A tryptophan on a strand of the target sits at the centre of this site, with much of a nanobody's CDR3 gathered around it. The target is an IrrE N-terminal-like domain-containing protein from Facklamia hominis. Nothing here is measured: structures and binding effects alike are computed predictions.

Target sequence: MLDKIKVGGIDYQIVLKDLDTRGDDKNGQQLGWCVMGDNLIEINEKIHKTRQDQTLIHELTHAMFFEAGLEDEEDLVNRLGLILYQVLKDNDFSWLRR

Starting nanobody: QVQLQESGGGLVQAGDSLRLSCAASGRDASRYIIGWFRQAPGKEREFVAGISSSGRDTHYADFVKGRFTISRDNVKNTVYLQMNSLKPEDTAVYYCAAIRASRISSRAEHYKYWGQGTQVTVSS

Predicted complex (target, then binder):
């Protein structure tokens, strides 16, 4: 798993952590979250690897809205994050680096 | 950084209602998740309710669901906790706290900025 990612010039750290004991949600498995104030993305270590990758892109999408000064609505982030995940997975962007 | 100031506490009778306010000031105050926590004497702080920066998502501790409602007014940068049907066990100092995150947390150690607290005392 990627261990950091730059968003709007800011380095976010990415960590795997047990998030199952978090919050009062009775349906309760938290997949991940982004703590923008700490430049931190935490992903639940207890979920399947494919779900971890999708969740990382979802939280990245939150960070992108935040760093762009836009309000991050969960429905919008969920939709865009799913498409962004597929765009990143289906294409090679290494040409942009040079 | 954000500064938080609670108000609205007081002495009330069991069954009464109170509305607490958390006024936020500072850069980007409206972009913080706000959580309410409470601390009774001899106990650790416990989560009461939280609200997302947009106000769209809310989360409640099991013991207060149905009696308390959290809301926010981002024009005034103020978060409210409407507390109905108060019980003596609700007696505590109530704190608001802030974090910049994608989701509400019920864990006090995740919150970076804290108000000074407001006392709520419920007599029987």
């Amino acid at each position: 798993m990627l261990d950091k990612i730059k968003v709007g010039g800011i380095d976010y750290q990415i960590v795997l952590k047990d998030l199952d004991t978090r919050g009062d949600d009775k349906n309760g498995q938290q997949l991940g979250w982004c703590v923008m104030g700490d430049n931190l993305i935490e992903i639940n270590e207890k979920i399947h690897k494919t779900r971890q990758d999708q969740t990382l892109i979802h939280e990245l999408t939150h960070a992108m809205f935040f760093e762009a000064g836009l309000e991050d609505e969960e429905d919008l982030v969920n939709r865009l994050g799913l498409i962004l995940y597929q765009v990143l997975k289906d294409n090679d962007f290494s040409w942009l680096r040079r | 950084q954000v500064q938080l100031q609670e108000s609205g506490g007081g002495l009330v009778q069991a069954g009464d209602s109170l509305r607490l306010s958390c006024a936020a000031s500072g850069r980007d105050a409206s972009r913080y998740i706000i959580g309410w926590f409470r601390q009774a004497p001899g106990k650790e702080r416990e989560f009461v309710a939280g609200i997302s920066s947009s106000g769209r998502d809310t989360h409640y501790a099991d013991f207060v669901k149905g009696r308390f409602t959290i809301s926010r007014d981002n024009v005034k940068n103020t978060v409210y906790l409407q507390m109905n049907s108060l019980k003596p066990e609700d007696t505590a100092v109530y704190y608001c706290a802030a974090i910049r995150a994608s989701r509400i947390s019920s864990r006090a150690e995740h919150y970076k900025y804290w108000g000074q607290g407001t006392q709520v005392t419920v007599s029987s």

Numbering is sequential along each chain, without an antibody scheme. Binder I99, A101, R103, S105 and H110 surround the tryptophan, target W33, while binder R100 and S102 make backbone hydrogen bonds nearby. Binder R31 rests against target F66, and binder R56 pairs with target E73. Each step starts from the template, the best design so far.

With I99->N/S102->G, predicted binding weakens sharply. I99 lies against target W33 and V35, whereas asparagine only grazes the surface. Glycine keeps the backbone pairing with target C34 but loses serine's hydrogen bond to target E59 and its packing on C34 and H62. Either replacement could be responsible, and neither is kept.

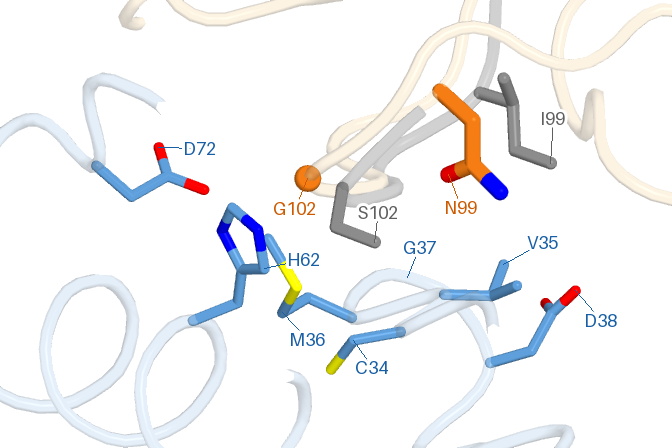
I99->N/S102->G near target C34, V35 and H62, with old side chains gray, new ones orange and target residues blue. Dashes in these pictures mark polar contacts in a single prediction; the description keeps to bonds found in a majority of the models.

The predicted effect of S102->K/S106->H is that binding gets much weaker. S102 nestles among target C34, E59 and H62, while S106 only skims target G23 and D24. The variant cannot be placed reliably, so its contacts are unknown. Lysine may be too long for the serine's niche, despite the neighbouring acid. The template stays.

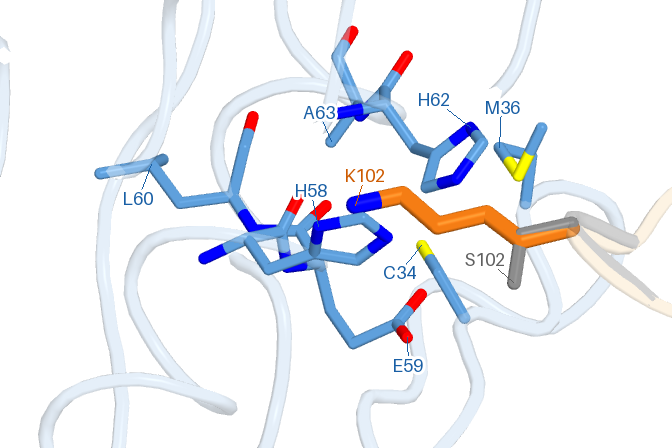
S102->K, overlaid on the template's pose, near target C34, E59 and H62.

S105->V has essentially no effect on predicted binding and is not adopted. Valine leans on target W33 as serine does, suggesting room for a small nonpolar group. Binder R103 loses its salt bridge to target E74 without evident net cost.

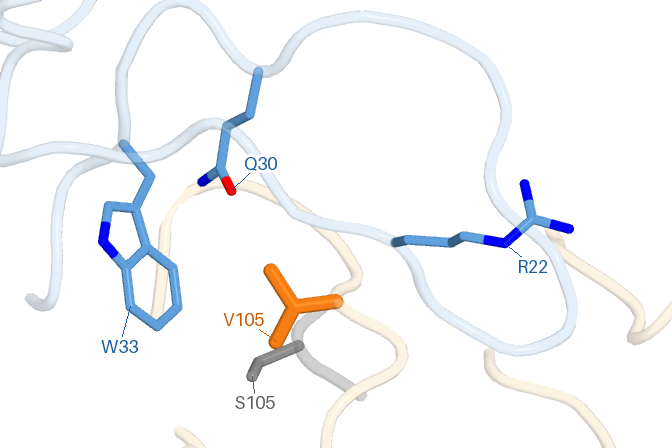
S105->V beside target R22, Q30 and W33.

With D57->S, modelled binding holds steady. This CDR2 aspartate only brushes target E74, and serine makes no lasting contact, so there seems little to gain or lose. The template keeps D57.

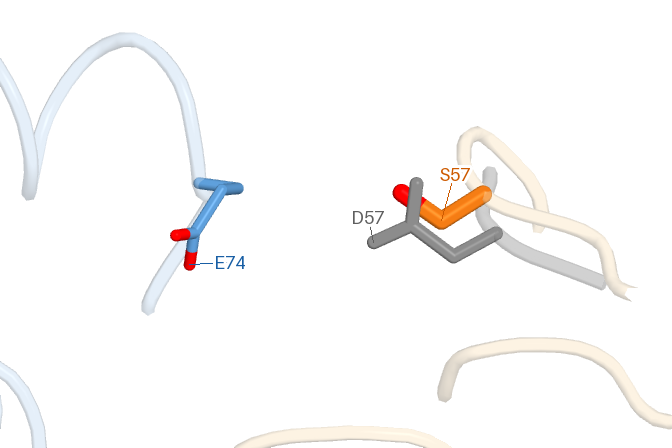
D57->S near target E74.

The effect of R31->S/S102->D is that predicted binding gets far weaker, and the pair is dropped. R31, in CDR1, hydrogen-bonds to the backbone of target F66 and lies against F66 and G69. No dependable pose emerges for the variant. Serine may fall short of those contacts, and aspartate at 102 would bring a negative charge beside target E59.

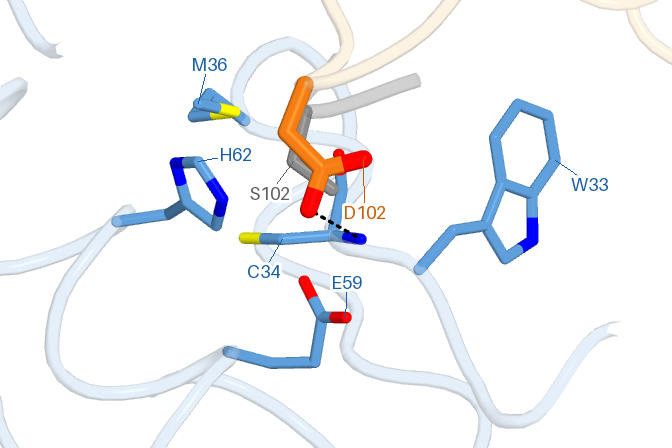
S102->D among target C34, E59 and H62.

S102->R/S105->N greatly weakens predicted binding and is set aside. The template's serines touch target C34, E59 and H62 from position 102, and target W33 from 105. The new arrangement is uncertain. Crowding by arginine is a plausible cause, although asparagine may contribute.

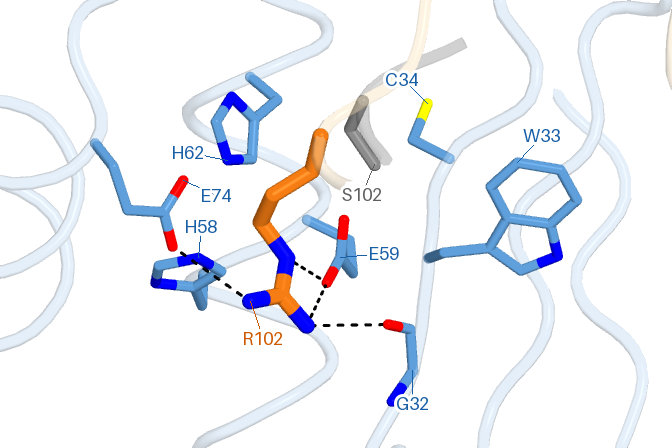
S102->R near target C34, H58, E59 and H62.

With S102->V/R103->Y, computed binding falls steeply, leaving the template unchanged. The complex has no trustworthy geometry, so the explanation rests on chemistry. Valine lacks a hydroxyl to offer target E59, and neutral tyrosine cannot reproduce R103's salt bridges with target E59 and E74.

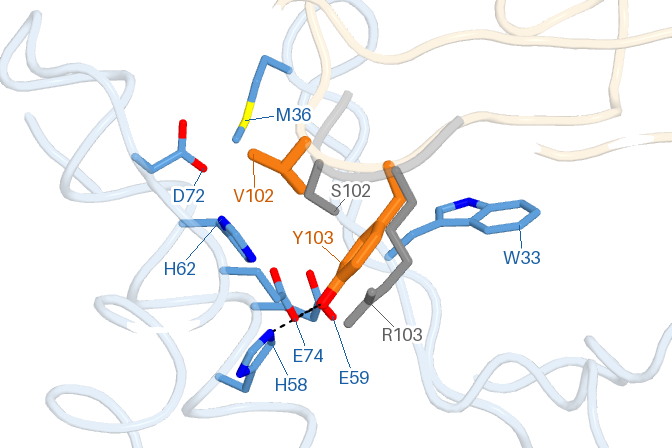
S102->V/R103->Y near target W33, E59, H62 and E74.

The predicted effect of S106->E/H110->D is stronger binding, and both replacements enter the template. Histidine's hydrogen bond to target R22 becomes a salt bridge from aspartate, with packing on target W33 preserved. E106 settles against target D24, which serine scarcely reaches, and the backbone of binder Y60 gains a hydrogen bond to target K26. These gains apparently outweigh D110's closeness to the acidic D24 and the lost contacts of binder I99 with target V35 and binder R103 with target E74. Charge pairing with R22 is an attractive explanation, but neither replacement is tested alone.

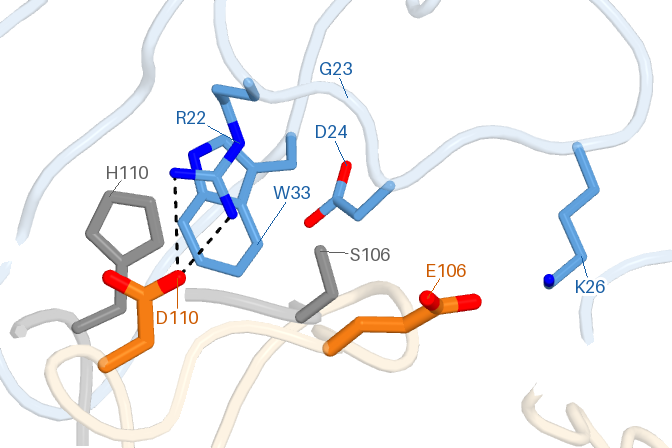
S106->E/H110->D beside target R22, D24, K26 and W33.

S54->K/R100->W weakens modelled binding severely and is not carried forward. Locally, both look comfortable: lysine turns a glancing contact with target E71 into a salt bridge, and tryptophan retains arginine's contacts with target M36, G37 and F66. However, binder R31 loses its hold on F66, and binder R56 its packing on target E73. The bulky ring may displace R31, though lysine could share the blame.

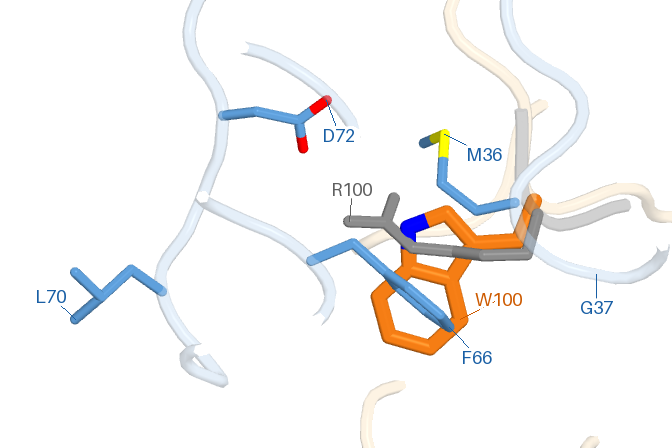
R100->W near target M36, G37 and F66.

With S105->P, predicted binding improves, and proline joins the template. It stays against target W33 but gives up the hydrogen bond that serine by now makes to target R22. No new contact explains the gain. Proline restricts the backbone and may hold CDR3 in a shape suited to W33.

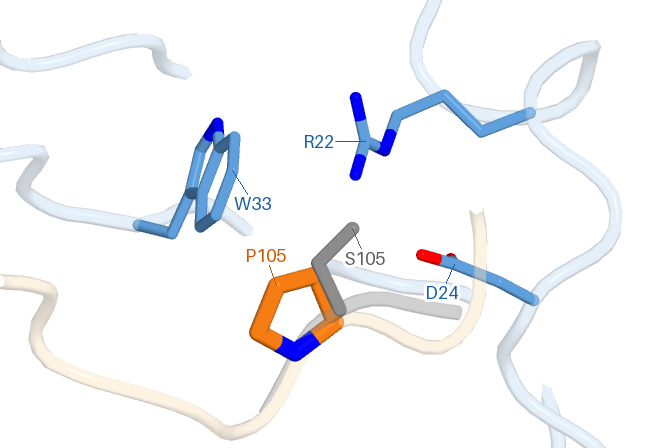
S105->P beside target R22, D24 and W33.

The effect of S102->M is that computed binding gets much weaker, so serine stays. The variant finds no reliable pose, and this step isolates position 102. Methionine is longer and has no hydroxyl for target E59, which suggests that the space by target C34 and H62 needs a small hydrogen-bonding side chain.

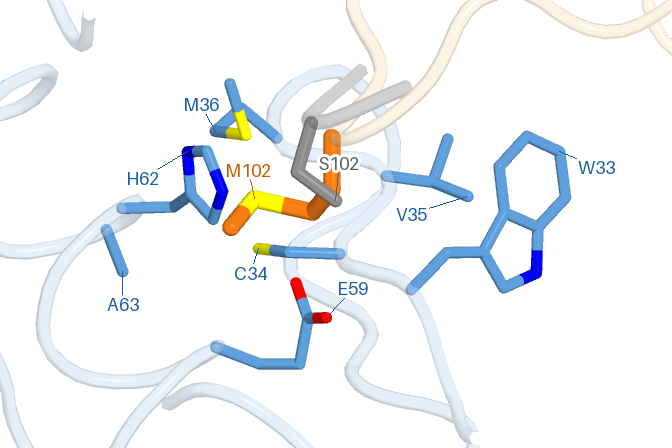
S102->M, overlaid on the template's pose, near target C34, E59 and H62.

D57->S, tried on the updated template, makes no appreciable difference to predicted binding. Neither side chain holds a contact with the target, and aspartate remains.

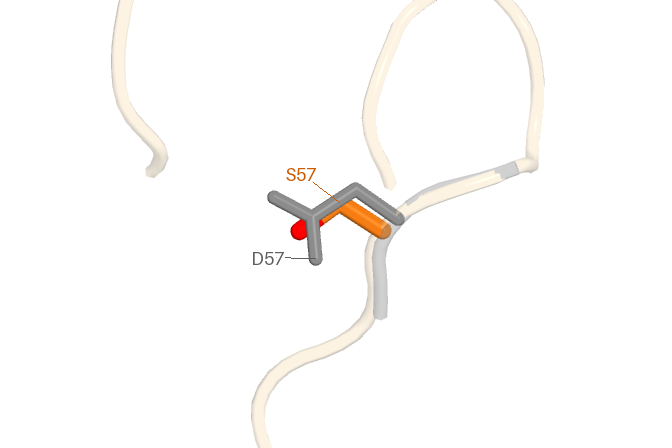
D57->S, with no target residue close enough to draw.

With A108->E, computed binding stays about level. Although position 108 is in CDR3, neither alanine nor glutamate engages the target. Binder E106 loses its packing on target D24 with little apparent consequence. Alanine is retained.

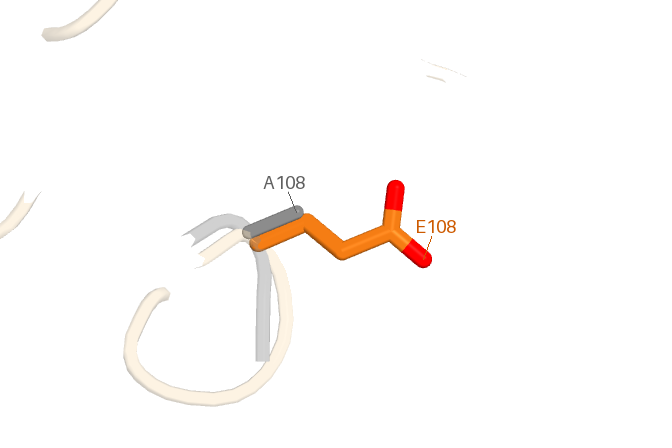
A108->E, with no target residue within drawing range.

The predicted effect of R100->W/P105->F is that binding gets far weaker, and neither replacement is kept. Both rings add packing, tryptophan on target G37 and phenylalanine on target V35. But the backbone hydrogen bond to G37 disappears, binder I99 and A101 leave target W33, and binder E106 loses its backbone hydrogen bond to target D24. The extra bulk seems to lever the loop out of place.

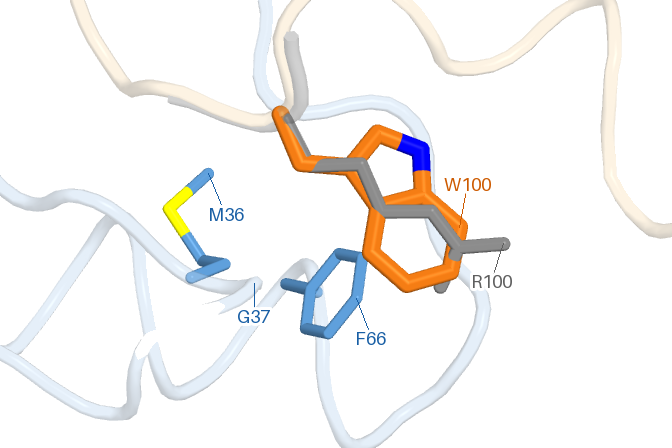
R100->W beside target M36, G37 and F66.

A101->W markedly weakens predicted binding and is discarded. Alanine touches target W33, and tryptophan reaches target V35 as well. Meanwhile binder I99 and P105 come away from W33, and binder E106 again loses its bond to target D24. One large side chain appears to spoil the fit of several neighbours.

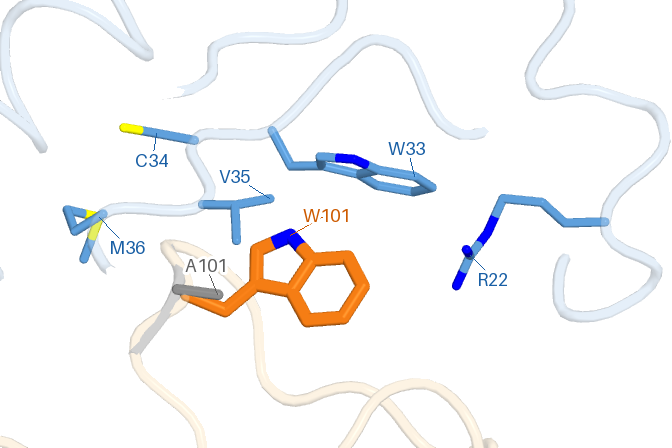
A101->W near target W33, V35 and M36.

With I33->L/R100->L, modelled binding improves, and the pair becomes part of the template. L100 preserves the backbone hydrogen bonds to target M36 and G37 and extends the packing from target F66 to both of them. Leucine plausibly suits this nonpolar patch without tryptophan's bulk. Binder position 33, in CDR1, has no stable target contact before or after, but an indirect contribution remains possible.

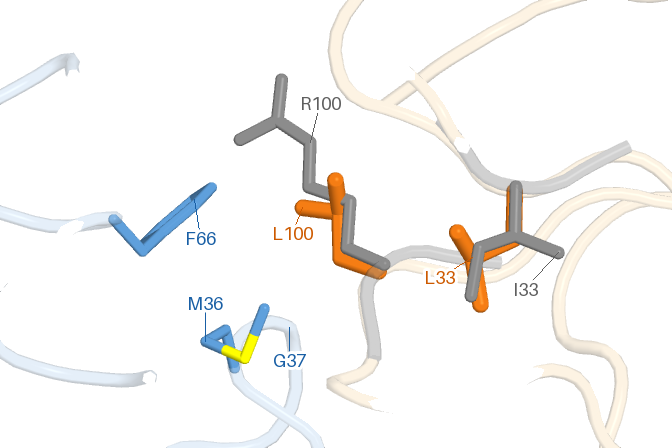
I33->L/R100->L with target M36, G37 and F66.

The expected effect of D57->S on this template is that binding gets neither stronger nor weaker. Both residues again stay clear of the target, and the replacement is passed over.

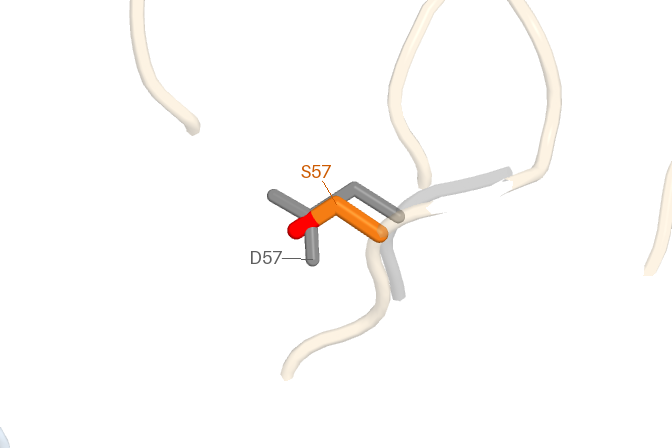
D57->S, with no target residue near enough to show.

S102->E/K112->Y greatly weakens predicted binding and is rejected. The variant's placement is unresolved. Glutamate would put extra length and a like charge next to target E59, while tyrosine cannot maintain K112's salt bridge with target D38.

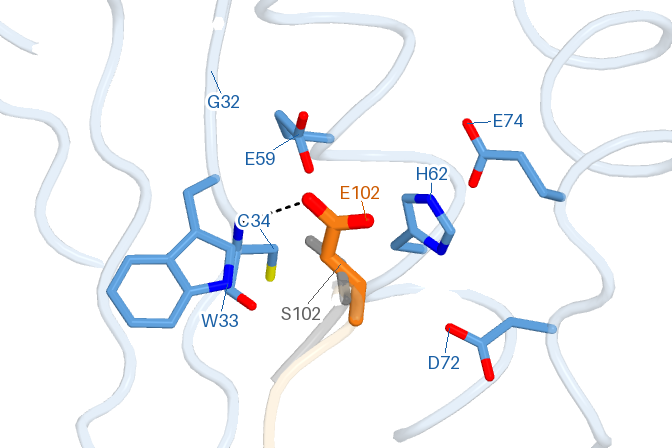
S102->E among target C34, E59 and H62.

The best design overall carries I33->L/R100->L/S105->P/S106->E/H110->D. It is predicted to bind far better than the start, with a confidently modelled interface.

Final nanobody: QVQLQESGGGLVQAGDSLRLSCAASGRDASRYLIGWFRQAPGKEREFVAGISSSGRDTHYADFVKGRFTISRDNVKNTVYLQMNSLKPEDTAVYYCAAILASRIPERAEDYKYWGQGTQVTVSS

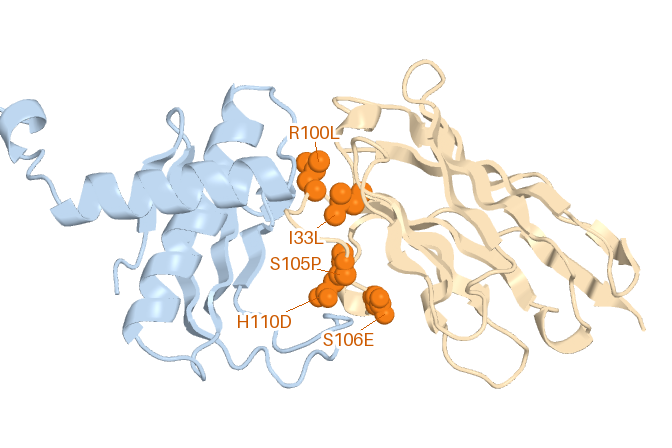
The final complex, with the target pale blue, the binder pale orange and side chains that differ from the start as orange spheres.

The predictions favor a CDR3 that pairs its backbone with target C34, M36 and G37 and fits closely around target W33. Serine at binder position 102, hydrogen-bonded to target E59, is the clearest preference: every variant lacking it fares far worse, although only methionine is tested alone. Around W33, the favored binder residues are nonpolar I99, small A101 and rigid P105. Leucine at 100 appears to suit target M36 and F66, and acids at 106 and 110 suit the loop bearing target R22, though this evidence comes from paired replacements.

At the margins, the favored design keeps binder R31 against target F66, binder R56 paired with target E71 and E73, and binder K112 paired with target D38. Binder positions 57 and 108 are indifferent to the replacements tried. The predictions argue against replacing S102 and against tryptophan at 100 or 101, where the large ring comes with lost contacts elsewhere in the interface.